# Mutating a minibinder against an MmcQ/YjbR family protein

The target is an MmcQ/YjbR family DNA-binding protein from Actinomycetes.

Target sequence: MTEGATPTWSADADAHAQKCLRRVRGICLPFPGAAEKVSHGSPTFYTRKVFAVFGGSLKGDHDAPVARNALLFLPDESEREALVQDDCFFVPAYLGPAGWLGLSFHRVGDVDRVDWDEVAELVEMSYRLTAPVTLIRELDGQAGSTRGR

Starting binder, 74 residues: SAALAKLQAQLQKKGPAVQAVILRQARRIQRLIASGRLSEEYQREAFAEFRARLEKNGIFLTEEEVEAVLRAPQ

Folding the sequences together gives this model.
């Protein structure tokens, strides 16, 4: 067992991050055409384009625990300004200049203290901004196509 | 409720970004309470954090009013 970067990356933090990754996978992979790869050490979810990344870094601190256990996503431009004022969100290195934000899971310490409905909403927003129109149509069909809808 | 109305009256005087961040935090806490998975200690921490954010933005509620807002059904 290796202590992570000071002050807070520990075996418990790593276990928490793995639980968060499982939840993020469960949210991302059911989207039409979604696949997973590892890009620059991070689980990355994509169709034609990347729509979510698990884990990132801060400029000048690539080992920051707050970014290491996080969802990276592309917000609607109209929502970005409000989201950055919420302390749960941060501007990640590399993807930040392209408009991406991170939602940190690190400080809550327990997977059950994360609002996973909020996470799903943010992933869907990012997916809709990045995916090809044909996949978005498929998604819309799934949401409204169950019998009795 | 009287507490929600008091919050809304003060909140409507703030800019849209402040309104959005406060309402997002409130909704997050409400959803987590509804889940039934939070200890009483963690709920009190969340209430204190929410109240501190309100005060930082010039919005003043008592501890009881914060609890009433955050425990209210939607």
């Amino acid at each position: 067992m290796t202590e992570g970067a000071t002050p807070t990356w520990s075996a418990d933090a790593d276990a928490h991050a793995q639980k968060c990754l499982r939840r993020v996978r469960g949210i991302c992979l059911p989207f039409p055409g979604a696949a997973e790869k590892v890009s620059h050490g991070s689980p990355t979810f994509y169709t034609r384009k990347v729509f979510a990344v698990f884990g990132g870094s801060l400029k000048g601190d690539h080992d920051a625990p707050v970014a290491r256990n996080a969802l990276l996503f592309l917000p609607d431009e109209s929502e970005r300004e409000a989201l950055v004022q919420d302390d749960c969100f941060f501007v990640p290195a590399y993807l930040g200049p392209a408009g991406w934000l991170g939602l940190s899971f690190h400080r809550v310490g327990d997977v059950d203290r994360v609002d996973w409905d909020e996470v799903a909403e943010l992933v869907e927003m990012s997916y809709r901004l990045t995916a090809p129109v044909t996949l978005i149509r498929e998604l819309d069909g799934q949401a409204g196509s169950t019998r009795g809808r | 409720s009287a507490a929600l109305a008091k919050l809304q009256a003060q909140l409507q005087k703030k800019g849209p970004a402040v309104q959005a961040v406060i309402l997002r935090q409130a909704r997050r806490i409400q959803r987590l309470i509804a889940s039934g998975r939070l200890s009483e200690e963690y709920q009190r921490e969340a209430f204190a954090e929410f109240r501190a954010r309100l005060e930082k933005n010039g919005i003043f509620l008592t501890e009881e009013e914060v609890e009433a807002v955050l425990r209210a059904p939607q």

The site is largely acidic and draws mainly on two stretches of the target, Glu79 to Phe89 and Val108 to Leu122. The binder faces it with helix 2, the following loop and part of helix 3. Each step mutates the parent, meaning the best design so far. All structures and outcomes are computed, and none has been tested by experiment.

## Step 1: Arg28→Ala

Set against the parent, the Arg28→Ala variant is predicted to bind far less well. Arg28, in helix 2, forms salt bridges with target Asp86 and Glu118 and rests against Asp115, linking both stretches of the site. Alanine has neither the charge nor the reach, which probably explains why no reliable complex emerges.

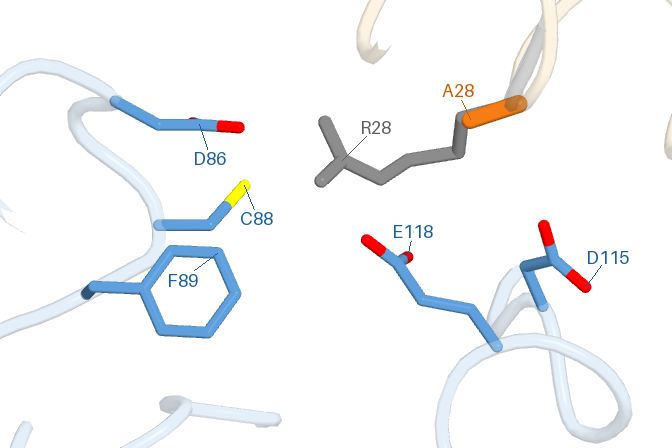
Arg28→Ala overlaid on the parent's pose, with the old side chain gray, the new one orange and target residues, including Asp86 and Glu118, blue. Dashes in these pictures mark polar contacts in a single prediction; the text counts only contacts that most of the models share.

## Step 2: Arg24→Leu and Tyr42→Phe

With Arg24→Leu and Tyr42→Phe, expect much looser binding than the parent's. The binder cannot be placed with confidence. Leucine cannot keep the salt bridge from helix 2 to target Glu118, while phenylalanine removes a hydroxyl from the helix 3 side chain lying against target Arg113. Either loss could be responsible.

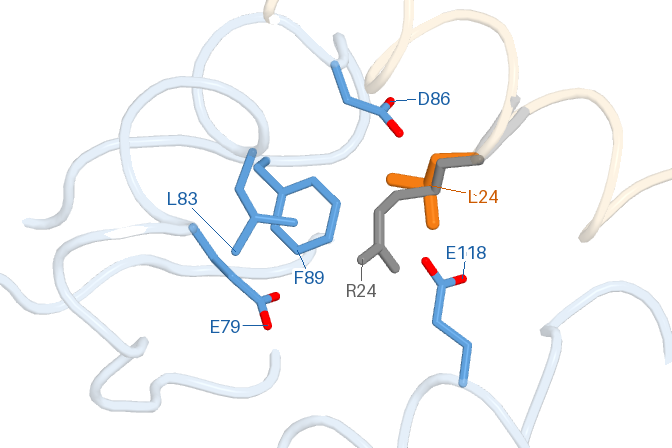
Arg24→Leu overlaid on the parent's pose, near target Leu83 and Glu118.

## Step 3: Gln12→Glu and Val21→Ala

The predicted affinity conferred by Gln12→Glu and Val21→Ala exceeds the parent's, and both are carried forward. In helix 2, position 21 keeps its contact with target Gln85 but leaves Asp86, and binder Ala17 now meets target Glu81. A smaller side chain may let the helix settle closer. Position 12, in helix 1, makes no lasting contact in either form, though it may still contribute.

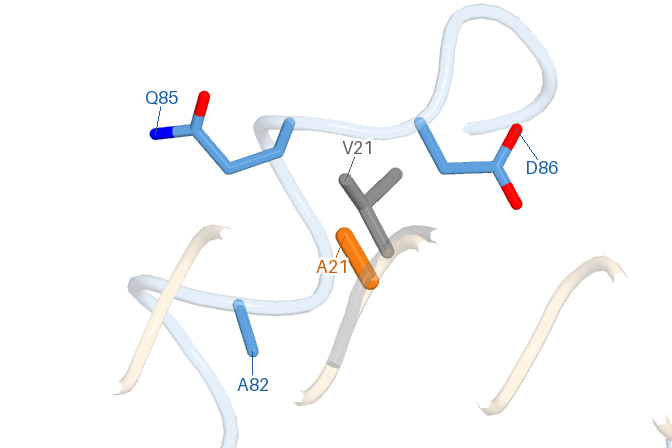
Val21→Ala beside target Ala82, Gln85 and Asp86.

## Step 4: Arg37→Tyr

Compared with the parent, the Arg37→Tyr variant shows inferior modelled binding. This loop residue still touches target Asp112, but the salt bridge is gone. That loss apparently outweighs any relief from removing a positive charge near target Arg23.

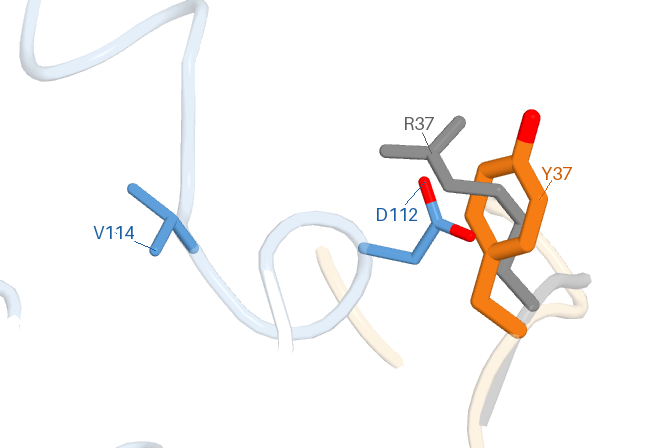
Arg37→Tyr beside target Asp112 and Val114.

## Step 5: Ala17→Gly and Tyr42→Phe

Ala17→Gly with Tyr42→Phe is predicted to loosen binding greatly. Alanine sits against target Glu81 and Ala82, whereas glycine only grazes Ala82 and Gln85 and may destabilize helix 2. Binder Ala21 gains target Asp86, while binder Leu32 loses Asp115. Phe42 still meets target Arg113, so suspicion falls on glycine, although the pair cannot be separated.

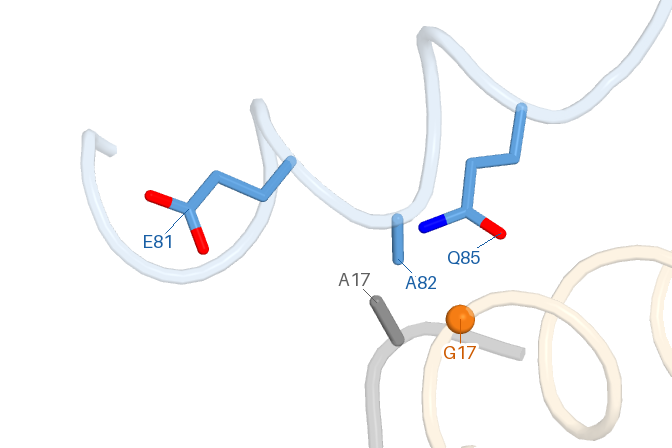
Ala17→Gly beside target Glu81, Ala82 and Gln85.

## Step 6: Arg31→Gly

The computed affinity with Arg31→Gly trails the parent's by a wide margin. Arg31, in helix 2, pairs with target Asp115 and Glu121 and lies against Asp117. Glycine offers no side chain and favors helices poorly, and the variant finds no dependable binding position.

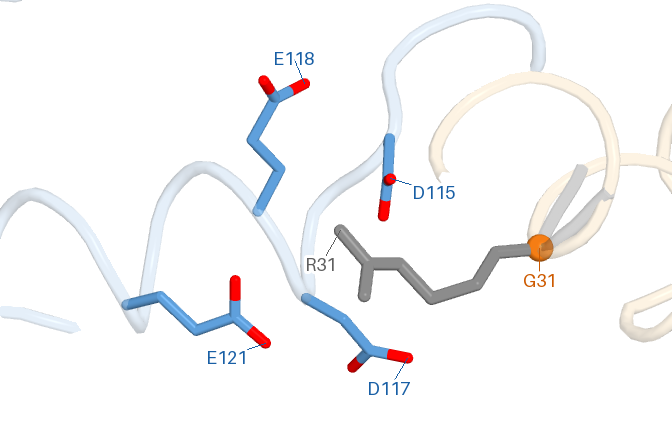
Arg31→Gly overlaid on the parent's pose, near target Asp115, Asp117 and Glu121.

## Step 7: Ala17→Ile

Set against the parent, the Ala17→Ile variant has superior predicted binding and becomes the new parent. Isoleucine retains target Glu81 and Ala82 and also reaches Gln85. Its larger hydrocarbon surface probably covers more of this helix, since even polar side chains offer methylene groups for packing.

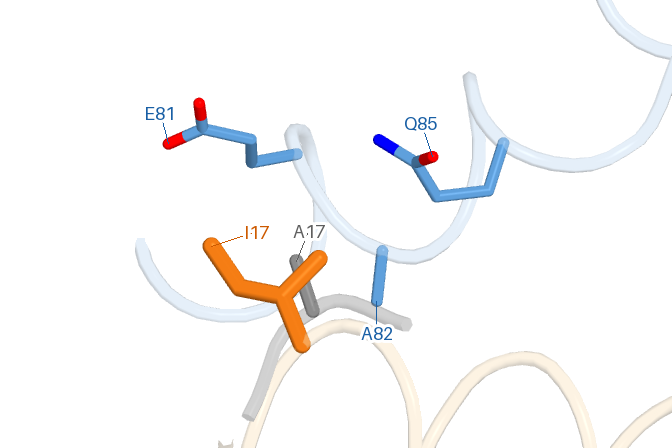
Ala17→Ile beside target Glu81, Ala82 and Gln85.

## Step 8: Leu32→His and Arg53→Gln

With Leu32→His and Arg53→Gln, binding is expected to be much looser. No trustworthy arrangement emerges. Leu32, in helix 2, nestles against target Arg113 and Asp115, while Arg53, in helix 3, only brushes Gln85 and Asp86. Replacing leucine with a polar ring is the likelier cause.

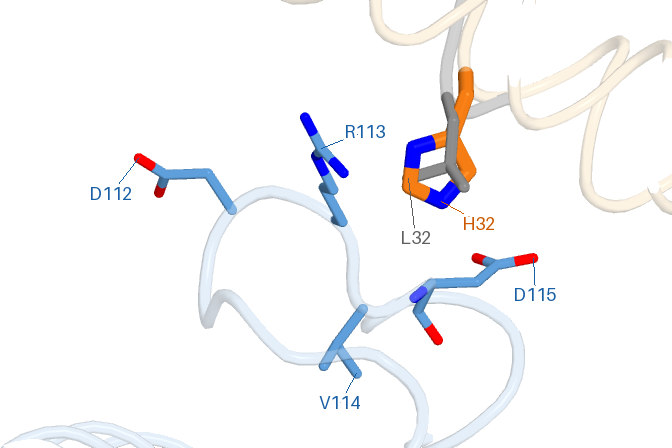
Leu32→His beside target Arg113, Val114 and Asp115.

## Step 9: Ala20→Ile and Leu32→Ile

The modelled affinity conferred by Ala20→Ile and Leu32→Ile falls far below the parent's. Position 20, in helix 2, makes fuller contact with target Ala82, but position 32 loses Arg113 and keeps only Asp115. Added bulk at 20 or branching near the backbone at 32 could disturb the fit.

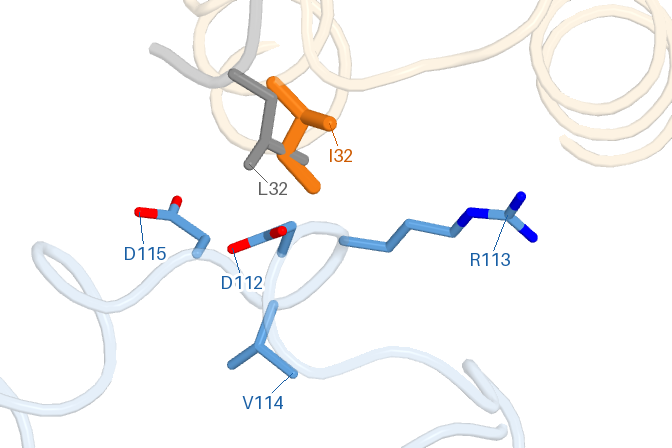
Leu32→Ile beside target Arg113 and Asp115.

## Step 10: Arg53→Ile

The Arg53→Ile variant is about indistinguishable from the parent in predicted binding and is not retained. The faint contacts with target Gln85 and Asp86 vanish, while binder Gln25 picks up Asp86. Arg53 seems to contribute little, which strengthens the suspicion about position 32 in step 8.

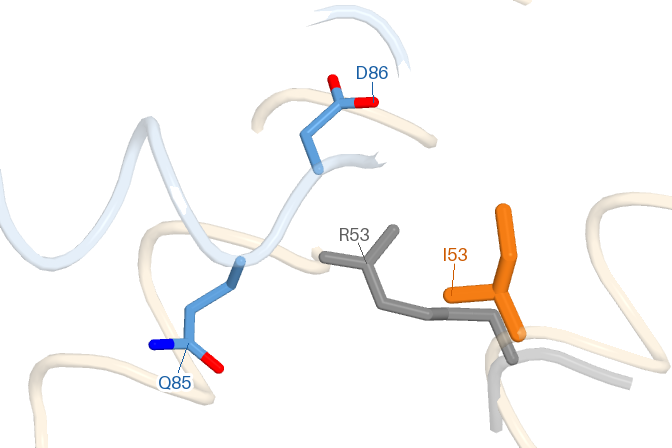
Arg53→Ile near target Gln85 and Asp86.

## Step 11: Leu32→Val and Tyr42→Arg

For Leu32→Val with Tyr42→Arg, the prediction is much looser binding. Valine keeps leucine's partners, target Arg113 and Asp115. At position 42, however, a ring lying against Arg113 gives way to a nearby positive charge. Repulsion is plausible, though the shorter valine may also cost something.

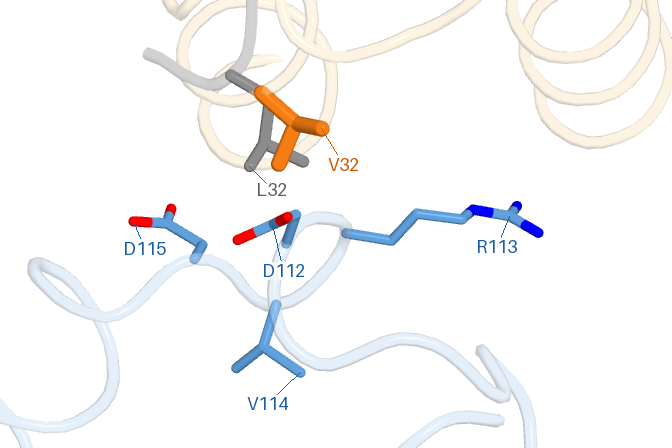
Leu32→Val beside target Arg113 and Asp115.

## Step 12: Leu32→Trp and Arg53→Asn

The expected affinity with Leu32→Trp and Arg53→Asn lags far behind the parent's. The binder's placement becomes uncertain. Since Arg53 was dispensable in step 10, a reasonable inference is that tryptophan is too large for leucine's place against target Arg113 and Asp115.

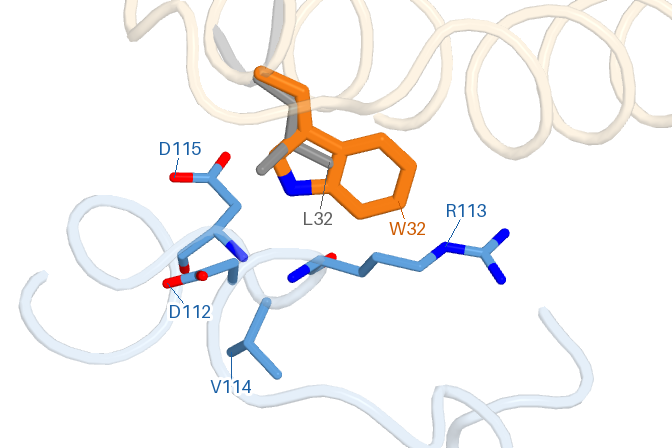
Leu32→Trp overlaid on the parent's pose, near target Arg113 and Asp115.

## Step 13: Arg37→Lys

Compared with the parent, the Arg37→Lys variant has superior computed binding and is carried forward. Unlike tyrosine, lysine preserves both the packing and the salt bridge with target Asp112. The close approach to target Arg23 is absent from this model, so reduced repulsion may help.

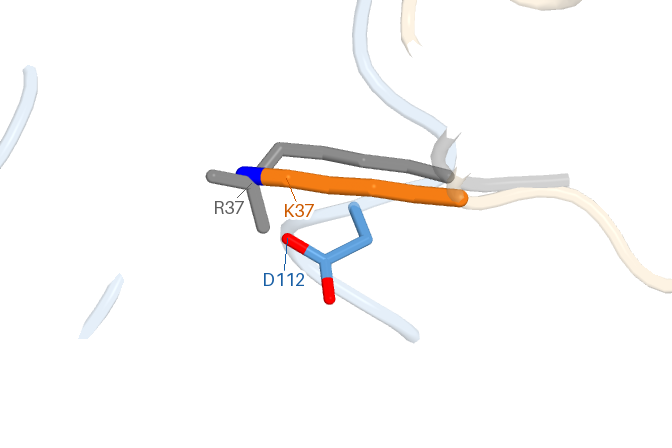
Arg37→Lys beside target Asp112.

## Step 14: Ile17→Arg

Ile17→Arg is predicted to make binding far looser. The binder adopts a different pose, with position 17 leaving target Glu81, Ala82 and Gln85 to touch Phe89 and form salt bridges with Asp86 and Glu118. These acids are binder Arg28's partners in the parent, so the new bridges appear to come at the expense of a better arrangement.

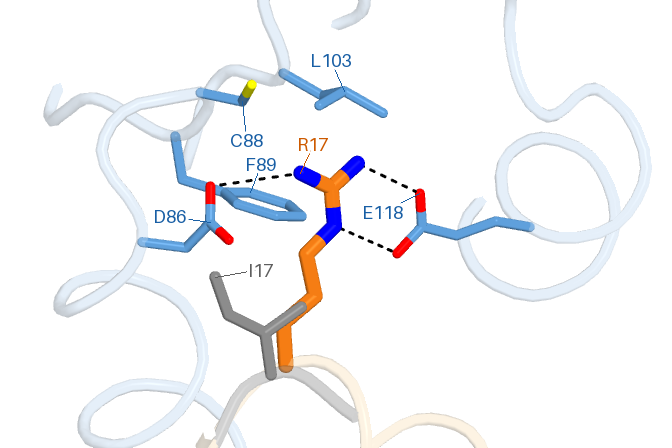
Ile17→Arg with the parent overlaid on the variant's pose, near target Asp86, Phe89 and Glu118.

## Step 15: Arg31→Gln

The predicted affinity conferred by Arg31→Gln falls far short of the parent's. No convincing complex forms. Glutamine suits a helix but cannot make arginine's salt bridges to target Asp115 and Glu121. Taken with glycine, it suggests that charge and reach are what matter here.

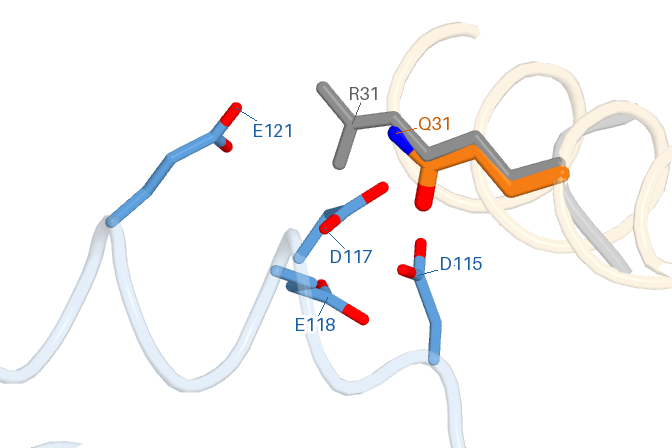
Arg31→Gln overlaid on the parent's pose, near target Asp115 and Glu121.

## Step 16: Ala46→Leu

Set against the parent, the Ala46→Leu variant shows superior modelled binding and is kept. Neither residue at this helix 3 position touches the target consistently, so contacts do not explain the gain. Better packing within the binder is one possibility.

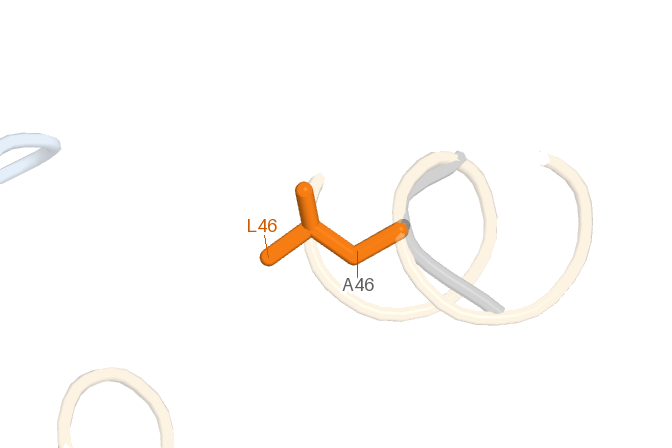
Ala46→Leu, with no target residue close enough to draw.

## Step 17: Arg28→Glu and Leu38→Phe

With Arg28→Glu and Leu38→Phe, expect far looser binding. The binder has no well-defined position. Glutamate would face target Asp86 and Glu118, probably turning attraction into repulsion. The bulkier Phe38 may also upset the loop's contact with target Arg113.

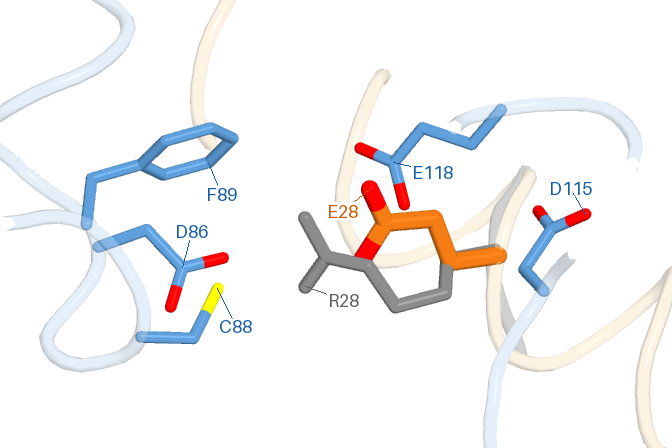
Arg28→Glu overlaid on the parent's pose, near target Asp86 and Glu118.

## Step 18: Ile17→Met

The computed affinity with Ile17→Met trails the parent's. Methionine holds target Glu81 and Ala82 but loses Gln85, the contact gained in step 7. Branched isoleucine seems to fit this patch better than a flexible chain of similar size.

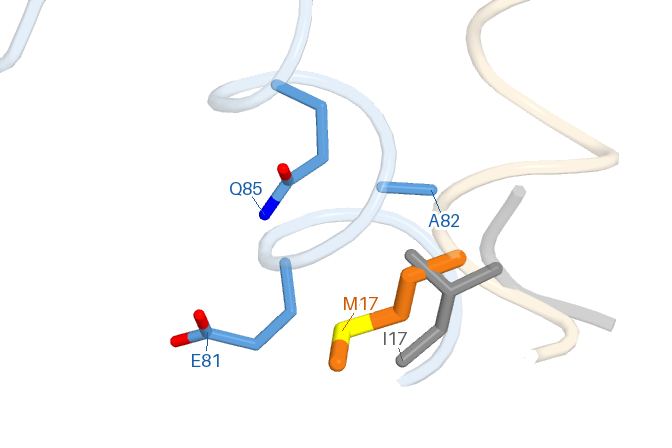
Ile17→Met beside target Glu81, Ala82 and Gln85.

## Step 19: Arg28→Glu and Arg53→His

Compared with the parent, the variant with Arg28→Glu and Arg53→His has greatly inferior predicted binding. It cannot be positioned reliably. Arg53 only skims the target, so charge reversal opposite target Asp86 and Glu118 is the likelier cause, in keeping with steps 1 and 17.

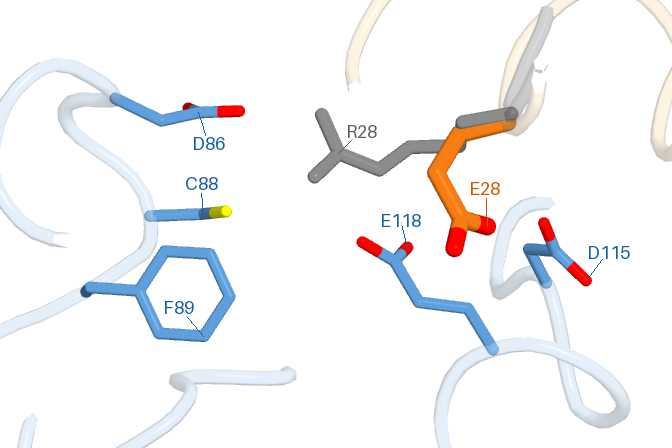
Arg28→Glu overlaid on the parent's pose, near target Asp86, Asp115 and Glu118.

## What the target wants from a binder

The best design is that of step 16, carrying Gln12→Glu, Ala17→Ile, Val21→Ala, Arg37→Lys and Ala46→Leu. It is predicted to bind far better than the start, with a confidently modelled interface.

Final sequence: SAALAKLQAQLEKKGPIVQAAILRQARRIQRLIASGKLSEEYQRELFAEFRARLEKNGIFLTEEEVEAVLRAPQ

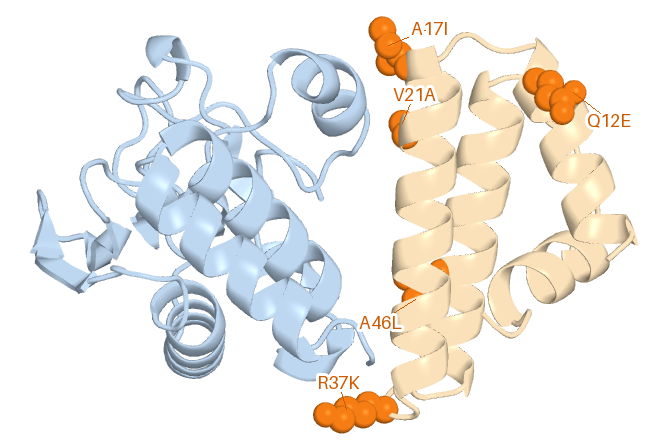
The final complex, with the target pale blue, the binder pale orange and side chains that differ from the start as orange spheres.

The predictions favor a row of arginines along binder helix 2: Arg24 pairing with target Glu79 and Glu118, Arg28 with Asp86 and Glu118, and Arg31 with Asp115 and Glu121. Single mutations support Arg28 and Arg31, while the case for Arg24 rests on a double mutation.

At one end of this row, they favor Ile17 against target Glu81, Ala82 and Gln85, with a small Ala21 alongside. At the other, binder Leu32, Leu38 and Tyr42 gather around target Arg113 and seem best preserved, although none is mutated alone. Position 37 prefers lysine opposite target Asp112, even though the final model again places it near target Arg23. Away from the interface, leucine is favored at 46.

The predictions argue against neutralizing or reversing the central charges and against arginine or methionine at 17. Less certainly, they discourage glycine at 17, reshaping Leu32 and placing a positive charge beside target Arg113.